Antibody Fv variants against a stress-response A/B barrel protein

The target was a stress-response A/B barrel domain-containing protein from Ustilaginomycotina. All structures and outcomes here came from comparing computed models, and none was measured.

Target sequence: MTITHIVSFRYANSVSEAERNKYFDELLALKHTCLRDGKPYIRALVGGCANTSPEGAGKGFDHTFVVTFASADDVKHYLETDDVHMEFASRVKPLLADAFIYDFETVEA

Starting Fv: VH: EVQLVQSGAEVKKPGSSVKVSCKASGYTFTDYYMHWVRQAPGQGLEWIGEIYPAIGSAKYNQKFKDRATLTVDKSTSTAYMELSSLRSEDTAVYYCARTESTSATDGFGVWGQGTLVTVSS VL: DIQMTQSPSSVSASVGDRVTITCKASQSSIYWRAWYQQKPGKSPKLLIYKSGKLASGVPSRFSDSGSGTDFTLTISSLQPEDFATYFCQQIGLLTDTFGGGTKVEIK

Co-folded model of the target and the binder:
Amino acid sequence: MTITHIVSFRYANSVSEAERNKYFDELLALKHTCLRDGKPYIRALVGGCANTSPEGAGKGFDHTFVVTFASADDVKHYLETDDVHMEFASRVKPLLADAFIYDFETVEA
Amino acid sequence: EVQLVQSGAEVKKPGSSVKVSCKASGYTFTDYYMHWVRQAPGQGLEWIGEIYPAIGSAKYNQKFKDRATLTVDKSTSTAYMELSSLRSEDTAVYYCARTESTSATDGFGVWGQGTLVTVSS
Amino acid sequence: DIQMTQSPSSVSASVGDRVTITCKASQSSIYWRAWYQQKPGKSPKLLIYKSGKLASGVPSRFSDSGSGTDFTLTISSLQPEDFATYFCQQIGLLTDTFGGGTKVEIK
């Protein structure tokens, strides 16, 4: 079953826009740098760096990413054993004031 | 030698505030994350929050975010935890703890000796 | 809200026994984990971090296994100095959570 993994970040005020953009680009690059058994396994990865939600509905989040995995097993690898992702996460963690993470089995209309 | 030395035990009345200090030595204070953890008598460990001294940015357990304030003084290599609106259930030993490495993800390798805060009338 | 359910709350064991302590997270979004040992009146001591790396000076009879929401500390052959309380920890992107603790007692 395809899994959709949504991640939104709100950065601490002290983090510059240039630094925020660096991490935006690095997260997009994970589509190609994250490997399982030497091969890329992230099916799709898109992001947005400008929250255009109306009436504050975007809740102050700065960046949002939508990541698609072919299986729950790939999600488990991404979250628990993928050294590239975990190293990235360890560098971004101290810069975050808040995060939203929502995973679901994808259902299409 | 890497050390975290905390301020002494405190007895407080309900409704007051306490500020516990944690003096760091033997390492570069701004390179490592500092955490605060408490342990009520006979109970387990409870995470209060973390602070990254280089930028002073803090995160809190939602349970404490309205009452806890983490700060640092880089010139004295000292971390502080202040807890306001104290209640009897805040009676606990309060620990500061530094991460094992400069990584935010590598558990808490160095602990202070603990500060007993007793809240009673 | 990630909750850590640690079991058992206590175990009676003899020197030489294999002891297993289990932690279960309420959600599958755990990024990092650690284990701590605490003796009465003392500060906790880090045992394991980075999903199985032993902290400096920790003997090889301690090991960590598991994945997802479930992970386990094993003491392969219990020694007299191992009678203590053990805590698991989940280290997340925003928050950290400890398990309730497991007291390992002499039988």

Numbering runs sequentially along each chain, without an antibody numbering scheme.

The starting design sat across a helical stretch of the target and the strand following it. Heavy-chain Tyr33 rested against target Pro94, heavy-chain Ala104 and Thr105 met target Lys93 and Ser90, and heavy-chain Lys59 hydrogen-bonded to the backbone of target Lys93. Light-chain Tyr31 covered target Leu79, His85 and Ile101, while light-chain Trp32 lay over target Met86, Ala89 and Ser90. CDR-L3 ran from target Lys93 to Ala99, and the light-chain framework added hydrogen bonds to target Lys76 and Glu80. Each candidate was compared with the baseline, meaning the best design up to that point.

1. Light-chain Ser51Lys was predicted to improve binding. The CDR-L2 serine had no consistent partner, whereas lysine reached target Asp83 and formed a salt bridge. A long, positive side chain probably suited this acidic part of the surface. Heavy-chain Thr105 also gained contact with target Lys93, and the candidate became the baseline.

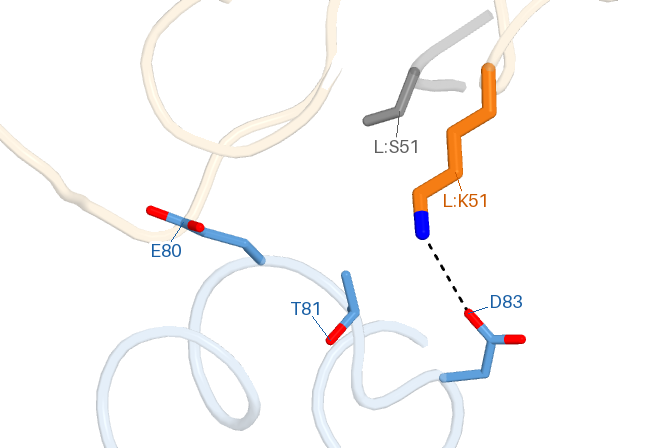
Light-chain Ser51Lys, with the old side chain in gray, the new one in orange, and target Glu80, Thr81 and Asp83 in blue. Dashes in these pictures mark polar contacts in a single prediction; some don't hold up in repeat predictions, and the text doesn't count them.

2. With heavy-chain Lys59Tyr, predicted binding was far weaker. This CDR-H2 lysine had donated hydrogen bonds to the backbone of target Lys93 and Leu96. The tyrosine variant could not be placed reliably, so its contacts were unknown, though a rigid ring would plausibly struggle to replace a flexible amine. Lysine stayed.

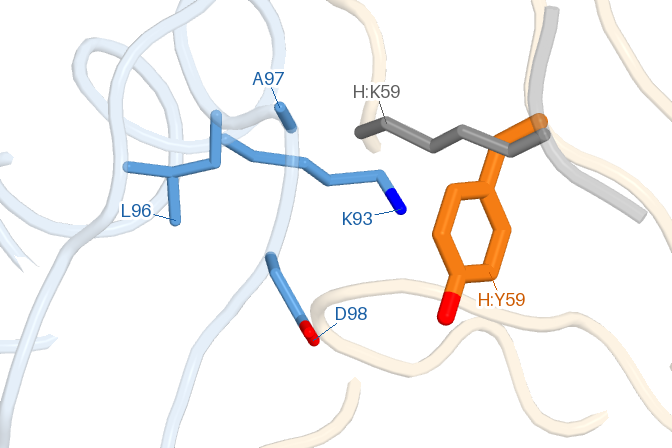
Heavy-chain Lys59Tyr beside target Lys93, Leu96, Ala97 and Asp98.

3. Heavy-chain Ser57Asn made predicted binding much stronger. Serine had made no lasting contact from CDR-H2, but asparagine touched target Ala12 and hydrogen-bonded to the backbone of target Pro94 and Leu96. Heavy-chain Glu50 gained a salt bridge to target Lys93, and heavy-chain Tyr52 and Ala104 closed onto target Pro94. The extra reach seemed to seat the loop better, although heavy-chain Lys59 lost its bond to target Leu96 and light-chain Trp32 left target Lys93. The substitution was carried forward.

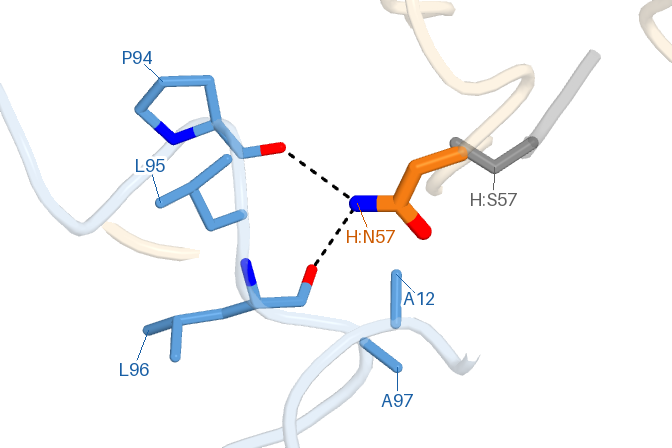
Heavy-chain Ser57Asn with target Ala12 and Pro94 through Ala97.

4. Light-chain Gly92Glu left predicted binding about the same. This CDR-L3 position hydrogen-bonded to target Lys93 through its backbone, which either residue could do, and the added carboxylate found no partner. Heavy-chain Tyr52 picked up target Leu95, but the baseline stood.

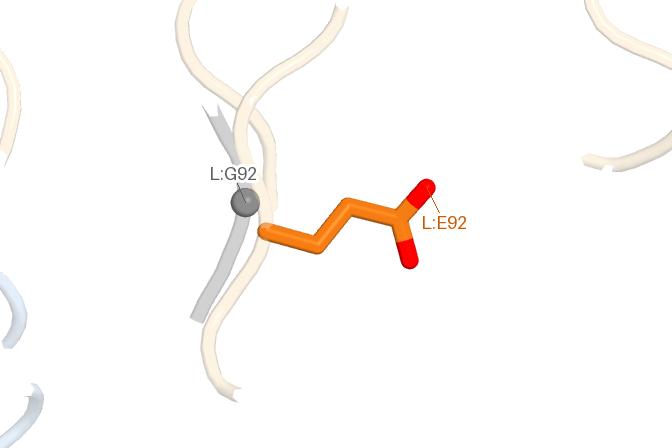
Light-chain Gly92Glu, with no target residue near enough to be drawn.

5. Predicted binding hardly moved with light-chain Ser28Lys. The CDR-L1 serine had only grazed target Leu79 and Glu80, and lysine settled against neither, so a nearby acid did not guarantee a salt bridge. Heavy-chain Ile55 gained contact with target Leu95. The substitution was not kept.

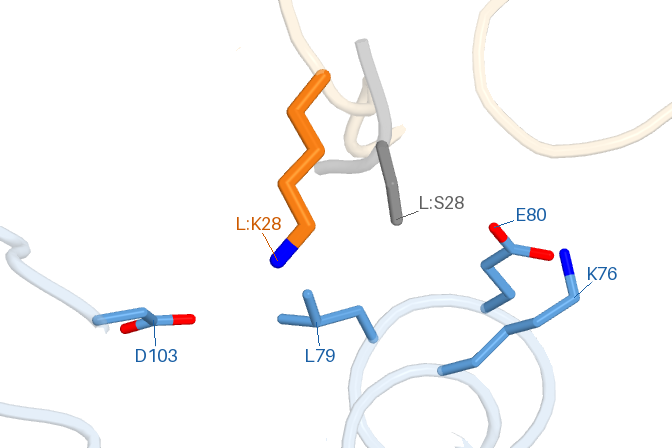
Light-chain Ser28Lys near target Lys76, Leu79, Glu80 and Asp103.

6. Heavy-chain Asn57Leu was predicted to bind about as well as the baseline. Leucine gave up the hydrogen bonds to the backbone of target Pro94 and Leu96, and instead nestled against target Ala12, Leu95 and Ala97. Heavy-chain Lys59 regained its bond to target Leu96, and light-chain Trp32 returned to target Lys93. These gains apparently offset the loss, suggesting that the site accepted either polar or nonpolar chemistry at this size. Asparagine was retained.

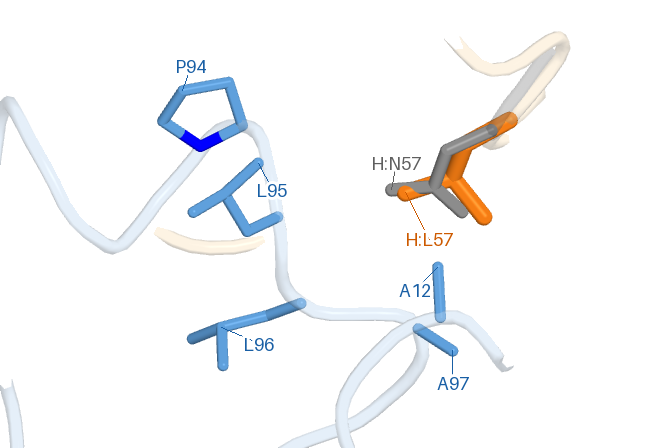
Heavy-chain Asn57Leu alongside target Ala12 and Pro94 through Ala97.

7. Light-chain Trp32Leu was predicted to impair binding severely. The CDR-L1 tryptophan had spread across target Met86, Ala89 and Ser90, and the leucine variant gave no trustworthy arrangement to inspect. A likely reading was that a smaller, branched side chain could not cover the helix face as the broad indole did. Tryptophan remained.

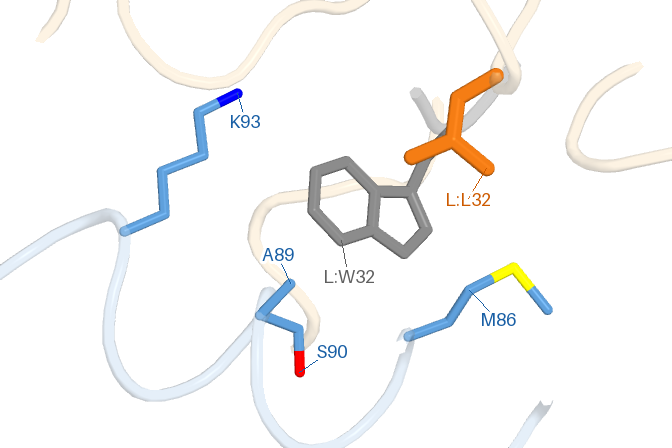
Light-chain Trp32Leu with target Met86, Ala89, Ser90 and Lys93.

8. Predicted binding was much weaker after heavy-chain Lys59Asn. Lysine had bonded to the backbone of target Lys93 despite lying near that residue's positive charge. Asparagine removed the charge conflict but merely brushed target Leu96 and Ala97, probably because it was too short to keep the bond. In CDR-H3, heavy-chain Ala104 and Thr105 also lost target Pro94 and Lys93, respectively. The candidate was dropped.

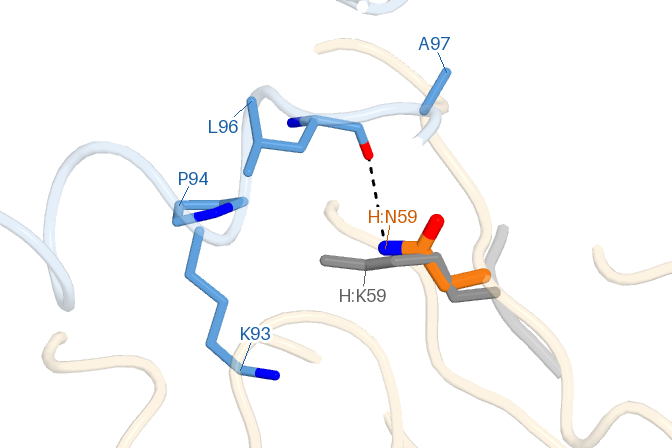
Heavy-chain Lys59Asn near target Lys93, Pro94, Leu96 and Ala97.

9. Light-chain Ile30Trp made no appreciable difference to predicted binding. Isoleucine in CDR-L1 had leaned on target Met86, while tryptophan met target His85, Ala89 and Ile101 instead. Light-chain Tyr31 also reached target Glu80, and heavy-chain Tyr52 and Ile55 reached target Leu95. The contacts did not explain why this wider coverage brought no benefit, and isoleucine stayed.

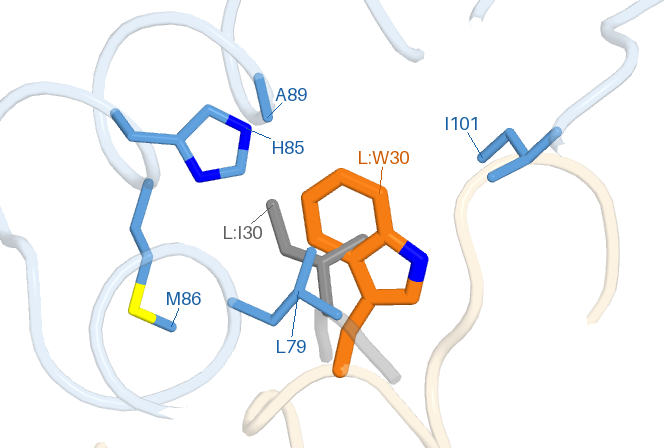
Light-chain Ile30Trp among target Leu79, His85, Met86, Ala89 and Ile101.

10. For light-chain Leu93Phe, predicted binding was essentially unchanged. Phenylalanine preserved the CDR-L3 backbone hydrogen bond to target Lys93 and the contacts with target Lys93 and Leu96. It also extended into a hydrophobic patch formed by target Phe9, Ala89, Val92, Ala99 and Ile101. Heavy-chain Tyr52 and Ile55 gained target Leu95, while heavy-chain Ala104 lost target Lys93. Leucine may already have supplied what mattered here, and it was kept.

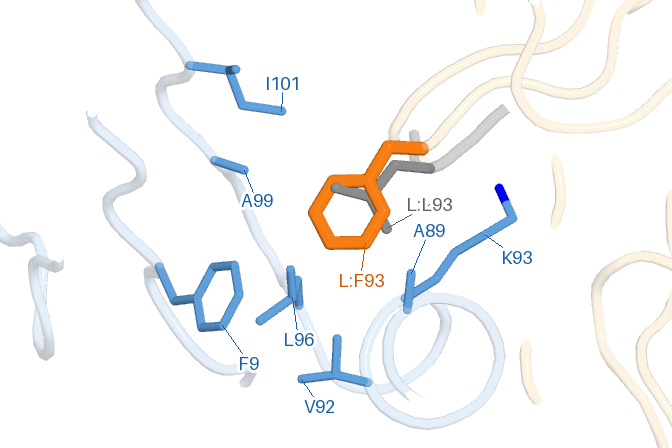
Light-chain Leu93Phe with target Phe9, Ala89, Val92, Lys93, Leu96, Ala99 and Ile101.

11. Heavy-chain Tyr33Leu gave stronger predicted binding. Both residues sat against target Pro94 from CDR-H1, so the visible difference lay in neighboring CDR-H2. There, heavy-chain Tyr52 and Ile55 engaged target Leu95, and heavy-chain Lys59 recovered its hydrogen bond to the backbone of target Leu96. The smaller side chain may have let that loop settle closer, although each of these contacts had also appeared in neutral candidates. This became the new baseline.

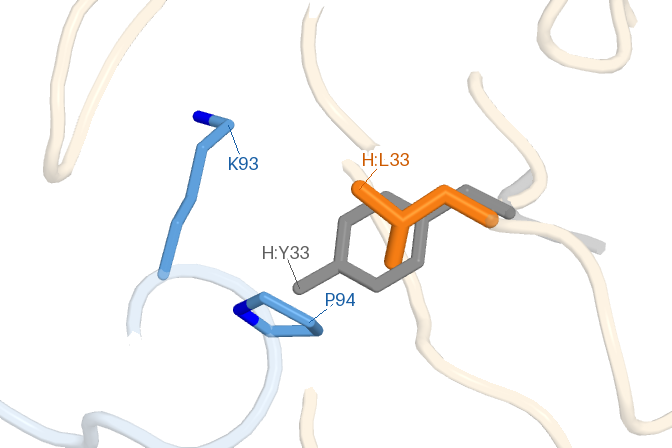
Heavy-chain Tyr33Leu beside target Lys93 and Pro94.

12. Heavy-chain Asp31Lys was predicted to have little effect on binding. Neither side chain engaged the target consistently from this CDR-H1 position, which probably explained why even a charge reversal was tolerated. The baseline kept aspartate.

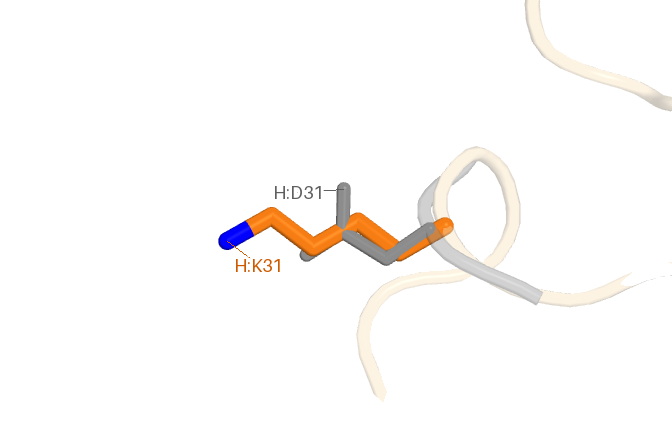
Heavy-chain Asp31Lys, with no target residue within drawing distance.

13. With heavy-chain Met34Ile, predicted binding stayed level. Although adjacent to heavy-chain Leu33, this position made no persistent target contact with either residue. The exchange of one hydrophobic side chain for another was not carried forward.

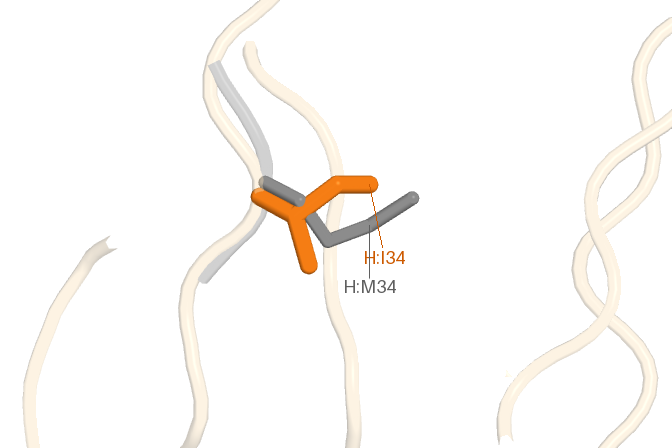
Heavy-chain Met34Ile, with no target residue close enough to show.

14. Light-chain Leu94Met roughly matched the baseline in predicted binding. Both CDR-L3 side chains lay along target Asp98 and Ala99 in the strand, apparently doing the same job. Heavy-chain Lys59 traded its hydrogen bond to target Leu96 for simple contact with that residue. Leucine remained in place.

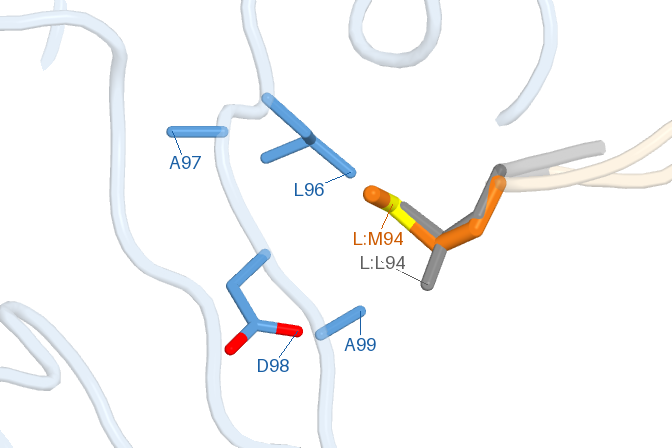
Light-chain Leu94Met alongside target Leu96 through Ala99.

15. Heavy-chain Lys59Tyr, now on a baseline carrying heavy-chain Ser57Asn/Tyr33Leu, was predicted to impair binding. Tyrosine rested on target Ala97 but replaced neither hydrogen bond to the backbone of target Lys93 and Leu96, and heavy-chain Ile55 lost target Leu95. Light-chain Leu93 gained a backbone hydrogen bond to target Lys93, and light-chain Leu94 reached target Leu96. The penalty was milder than in candidate 2, perhaps because the surrounding interface now gave more support, but lysine was again retained.

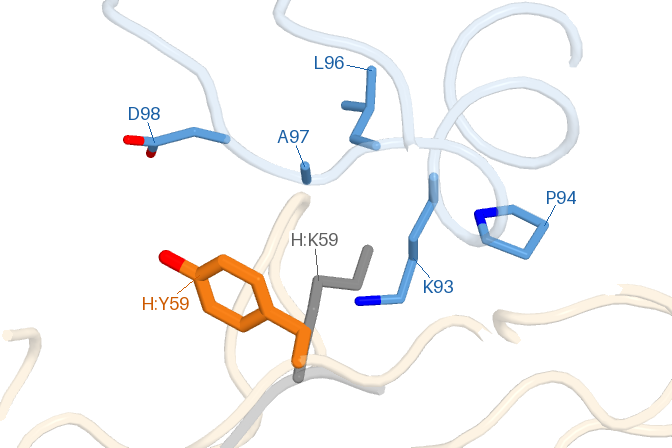
Heavy-chain Lys59Tyr with target Lys93, Pro94, Leu96, Ala97 and Asp98.

16. Predicted binding was weaker with heavy-chain Leu33Phe. The ring still touched target Pro94, but heavy-chain Tyr52 and Ile55 came away from target Leu95, and heavy-chain Ala104 from target Pro94. Together with the tyrosine comparison, this suggested that aromatic bulk, more than the hydroxyl, held the neighboring loops off the surface. The baseline kept leucine.

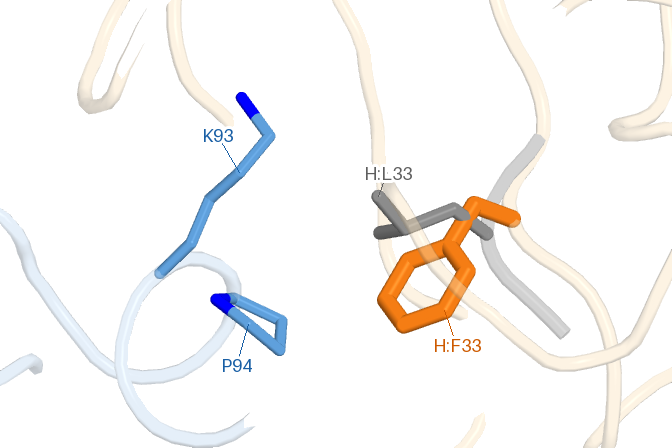
Heavy-chain Leu33Phe next to target Lys93 and Pro94.

The best design overall was candidate 11, combining light-chain Ser51Lys with heavy-chain Tyr33Leu/Ser57Asn. Its predicted binding was far stronger than that of the start, and its interface was modelled with confidence.

Final Fv: VH: EVQLVQSGAEVKKPGSSVKVSCKASGYTFTDYLMHWVRQAPGQGLEWIGEIYPAIGNAKYNQKFKDRATLTVDKSTSTAYMELSSLRSEDTAVYYCARTESTSATDGFGVWGQGTLVTVSS VL: DIQMTQSPSSVSASVGDRVTITCKASQSSIYWRAWYQQKPGKSPKLLIYKKGKLASGVPSRFSDSGSGTDFTLTISSLQPEDFATYFCQQIGLLTDTFGGGTKVEIK

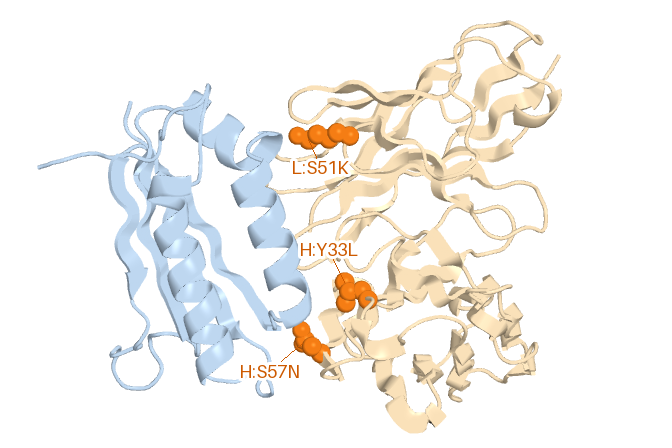
The whole final complex, with the target in pale blue, the binder in pale orange, and side chains differing from the start as orange spheres.

The predictions favored a binder that surrounded target Lys93 through Leu96. In the final model, heavy-chain Glu50 and light-chain Asp96 formed salt bridges with target Lys93, CDR-H3 and CDR-L3 flanked it, and heavy-chain Tyr52 and Ile55 covered target Leu95. Among the positions varied, heavy-chain 59 did best with lysine reaching the target backbone, heavy-chain 57 with asparagine or leucine, and heavy-chain 33 with a compact aliphatic residue against target Pro94.

On the light chain, the models favored a broad tryptophan at position 32 over the helix, and accepted leucine or phenylalanine at 93 and leucine or methionine at 94. They also preferred lysine at light-chain 51, whose partner shifted from target Asp83 to the backbone of target Glu80 in the final model.

The substitutions to avoid, by these predictions, were tyrosine or asparagine at heavy-chain 59, an aromatic ring at heavy-chain 33, and shrinking light-chain Trp32 to leucine. Extra bulk at light-chain 30 or 93, and new charges without a partner, brought no predicted gain in binding.